# Variants of a minibinder against a DUF2383 domain-containing protein

The target was a DUF2383 domain-containing protein.

Target sequence: MTMVTLVGTQARFTDALKDLLELEYDATETYTAAVDRLNDENYKAKLNEFKADHERHIEGIRKLLKASGEEFTDGPSGKQVLMIGRVAIAKLIGDASILKAMLAAEEDTNTAYERMLNHEDRPSSADDFIKNAREDERRHKKWLEETTA

Starting binder sequence: MIDFTKLSEKELYKELKKVLGSKLASEAFDDLVEARKQILSGNATRHQKALYRGLALLVTVYKIIEEEEANQ

This is the structural model for those sequences.
């Protein structure tokens, strides 16, 4: 199964950041739905930790966009689309299946941050944030891979 | 996540039909094809991008369910 988000392929770094922000909003809503559905309390705690990382990424992206003089959205797009994701997660039975869906979502964020790290127009002011956020995404993916193996 | 950019239009309709049934798949198909076109050309609206990502998650979840059922 090939996972390909197009986030990070935009020619301007700020356009890529705007799309990354939307992907992060989706990620936090997907984590909320998963946590609500999980039975294992240790999995709930772990996914809440990952959700908090995505929330910090959102604030970091917003700060970078503000510093660049760019406008950005202040929350997730259309509630009806986010409800599609919640309904999908609600159909999954058992913690293992929920974690597999989260792994699929994290493959997209991992791909996006790898592209942001290698983006030709990345300003040096973004270096520390992108590096640290990418390492967070690698850690999330690794844990999900090991736990669903 | 399923990669809709790797699917022909016929394959895309087939995946939507599995998830939504024929009537809703027909209605969503035109919107998804248009969203994909606009995403690939860099002209997609925020709503088109959100629809694309939401449907990708939905289809991916159903493929997980299919895999679970096949292993029963």
């Amino acid at each position: 199964m090939t996972m390909v988000t197009l986030v990070g392929t935009q020619a301007r770094f700020t356009d890529a950041l705007k799309d990354l922000l939307e992907l992060e909003y989706d990620a936090t809503e997907t984590y909320t739905a998963a946590v609500d559905r999980l039975n294992d309390e240790n999995y709930k705690a772990k996914l809440n930790e990952f959700k908090a990382d995505h929330e910090r990424h959102i604030e970091g992206i917003r700060k970078l966009l503000k510093a660049s003089g760019e406008e950005f959205t202040d929350g997730p797009s259309g509630k009806q689309v986010l409800m599609i994701g919640r309904v999908a997660i609600a159909k999954l039975i058992g913690d293992a299946s929920i974690l597999k869906a989260m792994l699929a979502a994290e493959e997209d964020t991992n791909t996006a941050y790898e592209r942001m790290l290698n983006h030709e127009d990345r300003p040096s002011s973004a270096d520390d944030f992108i590096k640290n956020a990418r390492e967070d995404e690698r850690r999330h993916k690794k844990w999900l891979e090991e736990t669903t193996a | 996540m399923i990669d809709f950019t790797k699917l022909s239009e016929k394959e895309l309709y087939k995946e939507l039909k599995k998830v939504l049934g024929s009537k809703l798949a027909s209605e969503a198909f035109d919107d998804l094809v248009e969203a994909r076109k606009q995403i690939l050309s860099g002209n997609a609206t925020r709503h088109q991008k959100a629809l694309y990502r939401g449907l990708a998650l939905l289809v991916t979840v159903y493929k997980i369910i299919e895999e679970e059922e096949a292993n029963q």

All structures and binding effects described here were predicted by computation, and none was measured experimentally.

(1) The first design put tyrosine in place of binder Leu51, which grazed target Val81, and glutamate in place of Ile64, which packed against target Lys100 and Ala101. Given these swaps, the binder was predicted to bind far worse than the starting sequence, which remained the incumbent. No reliable pose emerged, and this design alone could not separate the two effects.

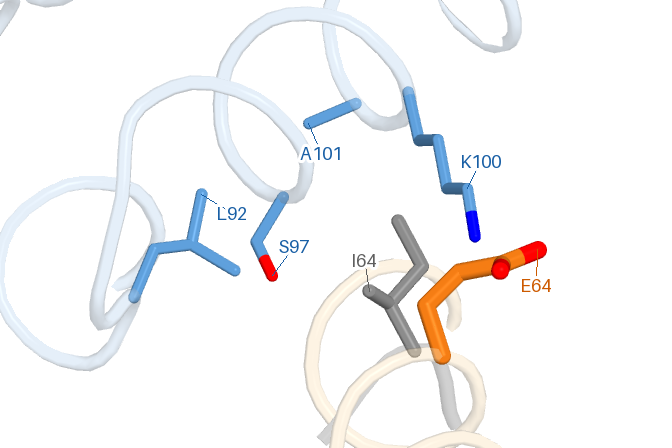
Glutamate (orange) in place of binder Ile64 (gray), with target Leu92, Ser97, Lys100 and Ala101 (blue). In every panel, a dashed line is a polar contact in that particular model; the text counts only contacts that most of the models share.

(2) Glutamate in place of binder Ile64, against target Lys100 and Ala101, was next tried alone. Upon this swap, the complex was predicted to form far less readily. The binder could not be placed with confidence, probably because a charged group suited poorly a position that made nonpolar contacts, even with a lysine nearby.

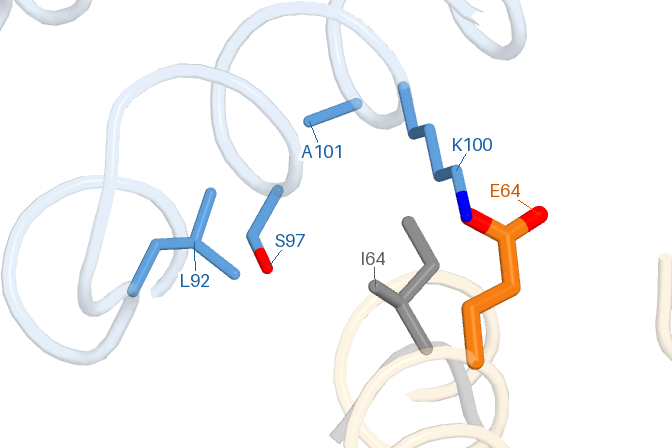
Glutamate in place of binder Ile64 as a single swap, with target Leu92, Ser97, Lys100 and Ala101.

(3) Leucine went in place of Ala50, which lay against target Val81 from the binder's third helix. In predicted binding, this made the design far inferior to the incumbent. No dependable pose was found. The site may have lacked room for the larger side chain.

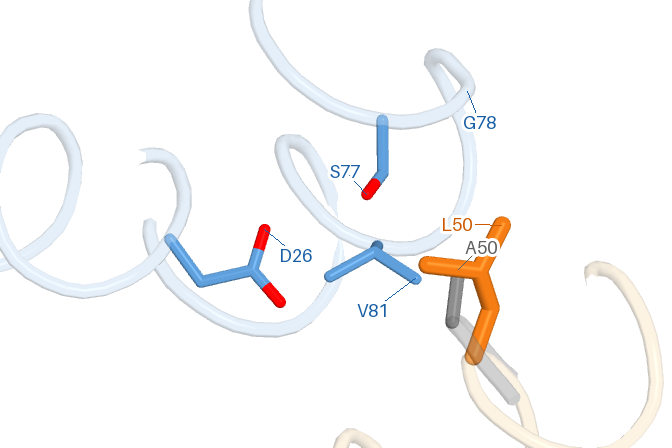
Leucine in place of binder Ala50, with target Asp26, Ser77, Gly78 and Val81.

(4) This design had serine in place of binder Met1, a loop residue touching target Ala105 and Asp108, and proline in place of Glu68, which formed a salt bridge with target Lys100. With both, the binder was expected to bind worse. Its pose was uncertain. Proline could have disturbed the third helix while removing the charge pair, although the loss of methionine may also have mattered.

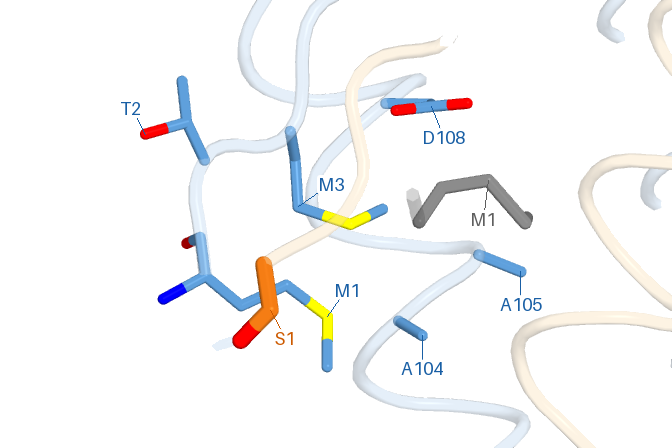
Serine in place of binder Met1, laid onto the incumbent's pose, with target Met1, Thr2, Met3, Ala104, Ala105 and Asp108.

(5) Asparagine in place of binder Lys49 accompanied aspartate in place of Arg53. Lys49 had formed a salt bridge with target Asp19, while Arg53 had paired with target Asp26 and touched Glu22. Upon these swaps, the modelled complex formed far less readily. No trustworthy pose remained. Removing two positive charges and adding a negative one presumably mismatched this acidic patch.

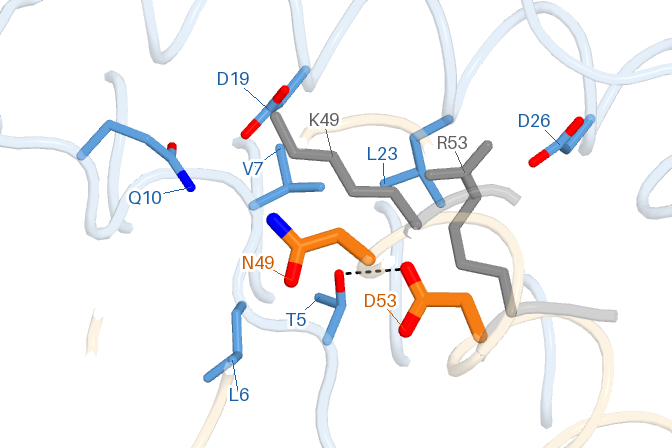
Aspartate in place of binder Arg53 and asparagine in place of Lys49, with target residues including Asp19, Leu23 and Asp26.

(6) Phenylalanine went in place of binder Val61, which contacted target Ala88 and Leu92, and tryptophan in place of Ile64, beside target Lys100 and Ala101. In computed binding, the design was far inferior to the incumbent. It had no well-defined pose. One or both aromatic rings were probably too bulky to fit between the helices.

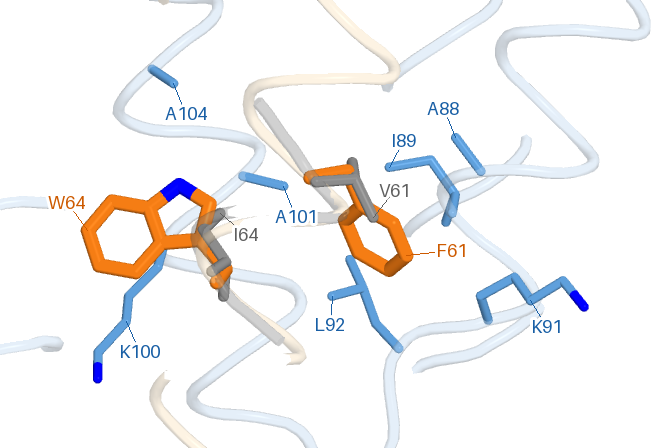
Phenylalanine in place of binder Val61 and tryptophan in place of Ile64, laid onto the incumbent's pose, with target residues including Ala88, Leu92, Lys100 and Ala101.

(7) Alanine went in place of binder Gly54, which barely reached target Ile84, and aspartate in place of Glu68, the partner of target Lys100. Given this pair, the binder was predicted to bind better, and it became the incumbent. Ala54 packed against target Ile84, while Asp68 kept the salt bridge and added a hydrogen bond to target Ser97. The pose shifted, bringing binder Leu20 onto target Ile84 and Val87 and taking binder Asp3 off target Val4. The added methyl group may have filled a gap and steadied the helix, but neither swap was tested alone.

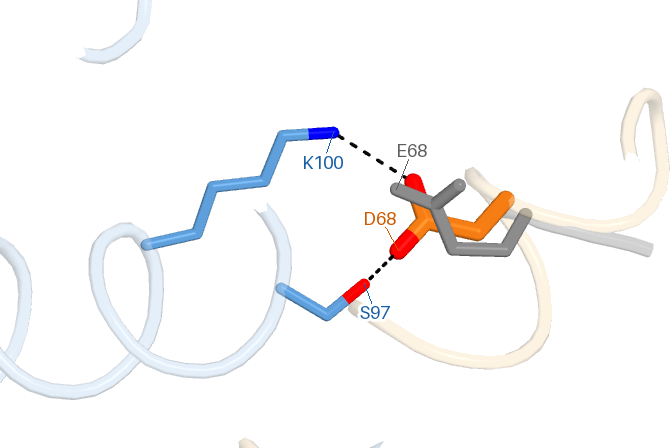
Aspartate in place of binder Glu68, with target Ser97 and Lys100.

(8) Valine went in place of Ile39 in the binder's second helix. Ile39 had touched target Leu6 at the start but had no steady contact in the incumbent. Upon this swap, the complex was predicted to form far more readily, and Val39 was carried forward. It only brushed target Leu6. Elsewhere, binder Met1, Val19 and Leu24 gained contacts with target Thr2, Ala88 and Val87, respectively, while hydrogen bonds from the binder backbone to target Lys91 and Gln80 disappeared. The local contact did not explain so large a gain.

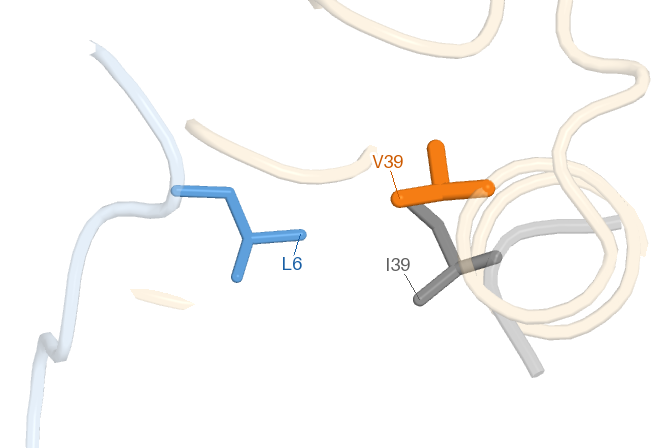
Valine in place of binder Ile39, with target Leu6.

(9) Glutamate in place of binder Met1 was combined with alanine in place of Val59. The methionine had packed against target Met1 and Thr2 and shared a backbone hydrogen bond with the former, whereas Val59 had no stable target contact. In predicted binding, the result was far inferior to the incumbent. Neither new residue held a contact, and binder His47 lost its hydrogen bond to target Gln80. Lost terminal packing, weaker packing within the binder, or both could have been responsible.

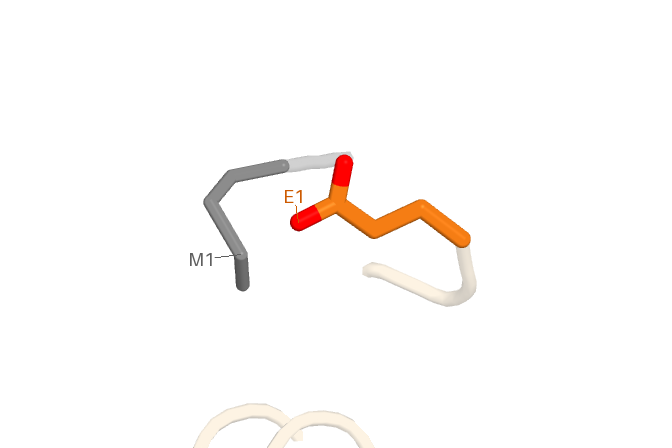
Glutamate in place of binder Met1, with the old binder laid onto the new pose and no target residue close enough to draw.

(10) Proline went in place of binder Leu58, which rested on target Ile84, and valine in place of Ile64, which now contacted target Leu92, Ser97, Lys100 and Ala101. So altered, the binder was expected to bind far worse. No credible pose was obtained. A proline in the middle of the main binding helix probably distorted it, though the shorter valine may also have cost packing.

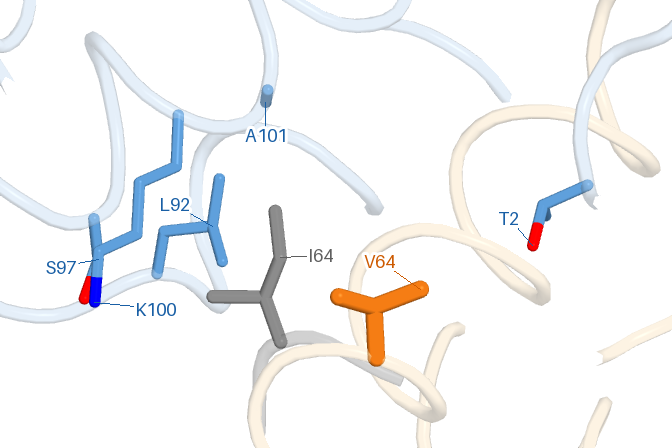
Valine in place of binder Ile64, laid onto the incumbent's pose, with target Thr2, Leu92, Ser97, Lys100 and Ala101.

(11) This design had valine in place of Glu15 in the binder's first helix and glutamate in place of Lys63 in its third. Neither old residue touched the target consistently. Upon these swaps, the modelled complex formed more readily, and both entered the incumbent. Glu63 made a hydrogen bond to target Thr2, Val15 made no steady contact, and binder Leu57 exchanged target Ile89 for Ala88. The new bond may have helped, but its contribution was not isolated.

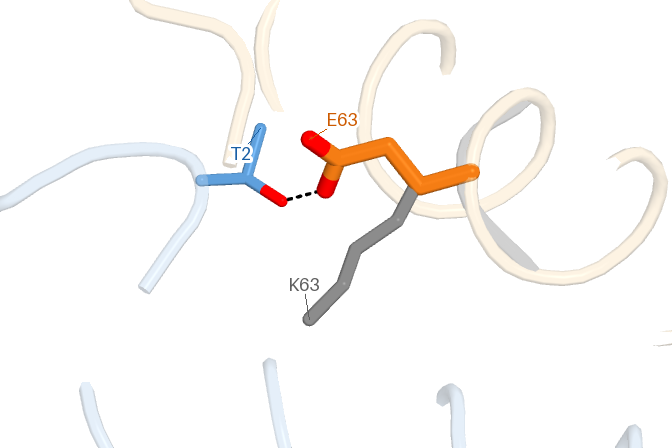
Glutamate in place of binder Lys63, with target Thr2.

(12) Leucine went in place of binder Phe4, a loop residue lying against target Met3. In predicted binding, the design was about on par with the incumbent, which was retained. Leu4 made no lasting target contact, suggesting that this peripheral packing contributed little.

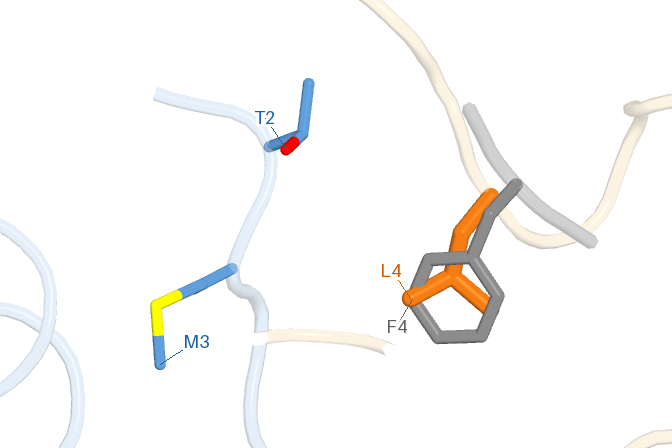
Leucine in place of binder Phe4, with target Thr2 and Met3.

(13) Glycine went in place of binder Ala50, which packed against target Val81. Given this swap, the binder was expected to bind much as before, and Ala50 stayed. Gly50 only skimmed target Asp26 and Val81, while binder Leu24, Leu51 and Arg53 gained contacts with target Met83, Gln80 and Ser77, respectively. Together with design 3, this suggested that small size mattered more here than the methyl contact.

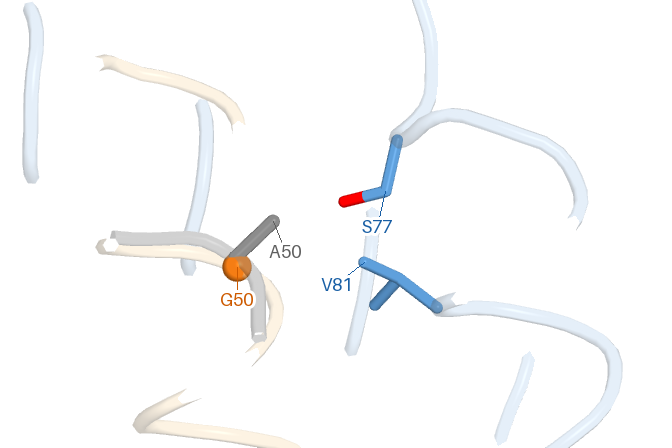
Glycine in place of binder Ala50, with target Ser77 and Val81.

(14) Valine went in place of binder His47, which hydrogen-bonded to target Gln80, and aspartate in place of Thr60, which lightly touched target Thr2, Ala101 and Ala104. Upon these swaps, the complex was predicted to form less readily. Val47 had no steady contact, and Asp60 lay against target Ala104. Either the lost hydrogen bond or a charge beside a nonpolar surface could have accounted for the decline.

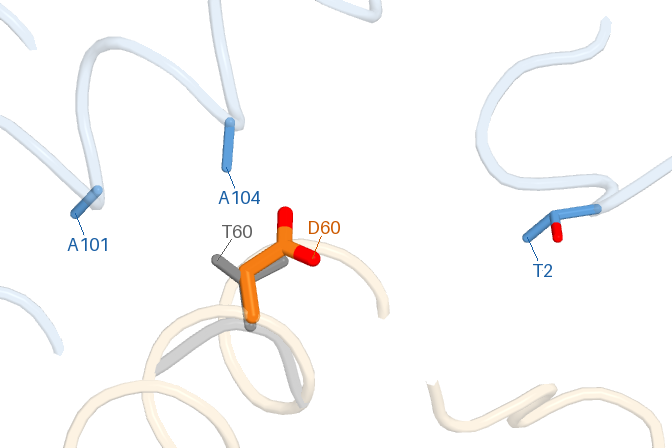
Aspartate in place of binder Thr60, with target Thr2, Ala101 and Ala104.

(15) Valine in place of binder Leu20, which contacted target Ile84 and Val87, came with proline in place of Leu51, which contacted target Val81. In modelled binding, the pair left the design far inferior to the incumbent. Val20 reached only target Val87. Pro51 still touched target Val81, but binder Asp31 and His47 lost their hydrogen bonds to target Gln80, as did binder Arg46 to the backbone of target Gly75. Proline may have deformed the third helix, with reduced packing by valine a possible further cost.

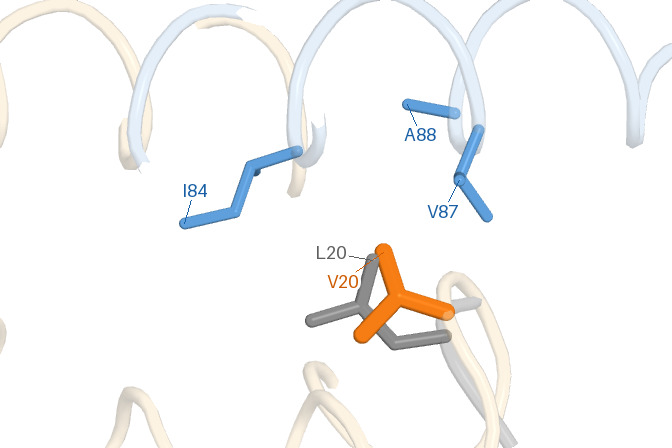
Valine in place of binder Leu20, with target Ile84, Val87 and Ala88.

(16) Isoleucine went in place of binder Met1, which touched the target's own Met1, and serine in place of Glu63, which hydrogen-bonded to target Thr2. With these swaps, the binder was predicted to bind about as well, and the incumbent stood. Ile1 grazed target Met1, and Ser63 held no steady contact. The bond gained in design 11 therefore appeared dispensable, unless the two swaps offset each other.

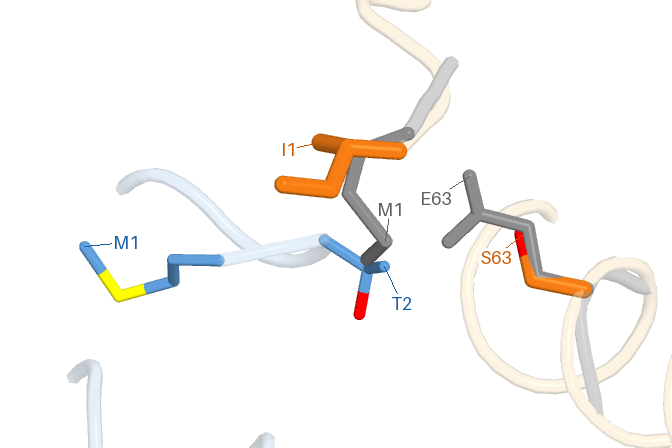
Isoleucine in place of binder Met1 and serine in place of Glu63, with target Met1 and Thr2.

(17) Leucine in place of binder Phe4, beside target Met3, was paired with glutamate in place of Ile64, which sat among target Leu92, Ser97, Lys100 and Ala101. Upon these swaps, the computed complex formed less readily. Leu4 had no stable contact, and Glu64 kept target Leu92 and Lys100 but lost Ser97 and Ala101. Because Leu4 alone had been about neutral, the glutamate was the likely cause, consistent with design 2.

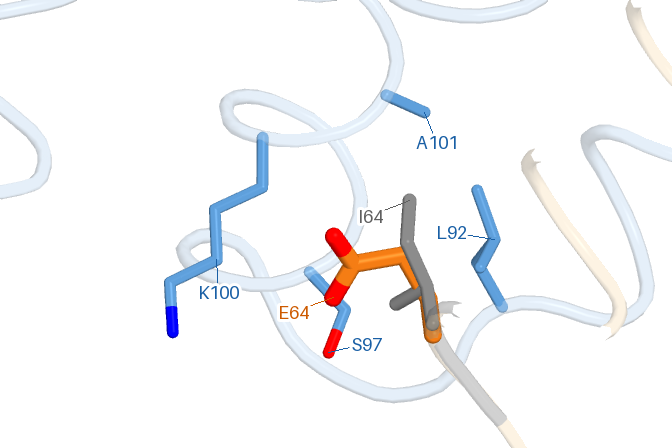
Glutamate in place of binder Ile64, with target Leu92, Ser97, Lys100 and Ala101.

(18) Isoleucine went in place of binder Leu40, a second-helix residue without steady target contact, and methionine in place of Val59, which just reached target Thr2. In expected binding, the design was roughly level with the incumbent and was not adopted. Neither new residue engaged the target steadily, and binder Leu57 moved from target Ala88 to Ile89. These nonpolar replacements were presumably tolerated because they lay outside the main interface.

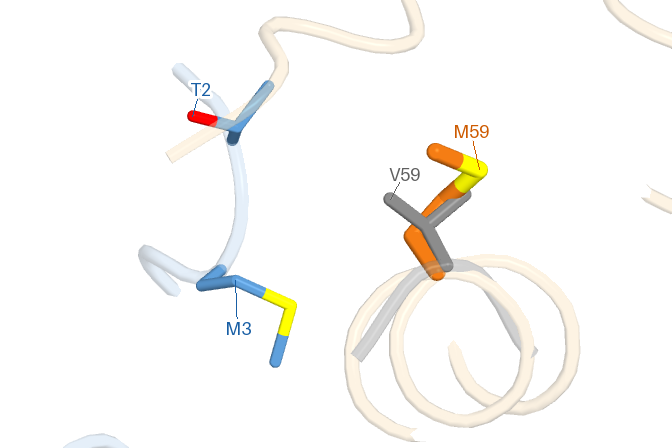
Methionine in place of binder Val59, with target Thr2 and Met3.

The best design overall was design 11, which carried valine in place of Glu15, valine in place of Ile39, alanine in place of Gly54, glutamate in place of Lys63 and aspartate in place of Glu68. It was predicted to bind far better than the starting binder, and its interface was modelled with confidence.

Final binder sequence: MIDFTKLSEKELYKVLKKVLGSKLASEAFDDLVEARKQVLSGNATRHQKALYRALALLVTVYEIIEEDEANQ

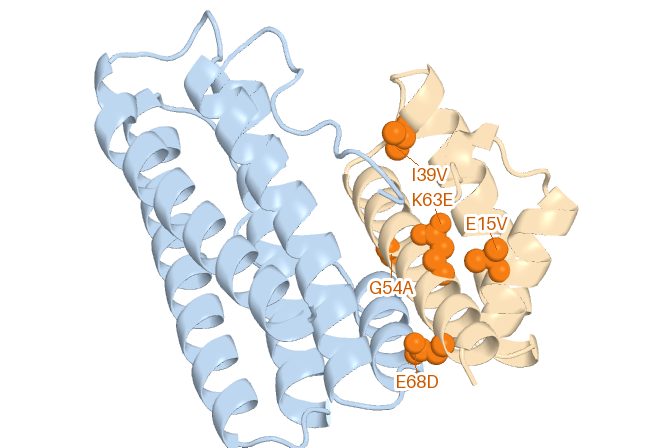
The final complex, with the target in pale blue, the binder in pale orange and the side chains that differ from the start as orange spheres.

The predictions favored an unbroken third helix presenting aliphatic side chains to the target's nonpolar surface. Binder Ala50 and Leu51 met target Val81, Ala54 and Leu58 met target Ile84, Leu57 and Val61 met target Ala88, and Ile64 lay among target Leu92, Ser97, Lys100 and Ala101. Binder Val19, Leu20 and Leu24 extended this face. Single swaps supported alanine or glycine at position 50, isoleucine over glutamate at 64 and, for unclear reasons, valine over isoleucine at 39. Ala54 with Asp68, and Val15 with Glu63, were supported only as pairs.

Around this core, the favored designs set positive side chains at binder positions 46, 49 and 53 against target Glu22, Asp19 and Asp26, respectively. They also offered hydrogen-bonding groups at 31 and 47 to target Gln80, and at 68 to target Ser97. The predictions argued most directly against bulk at binder position 50 and negative charge at 64. On the weaker evidence of paired swaps, they also disfavored proline in the third helix, large aromatics at 61 and 64, polar residues at position 1, and loss of the positive charges facing the target's acidic patch.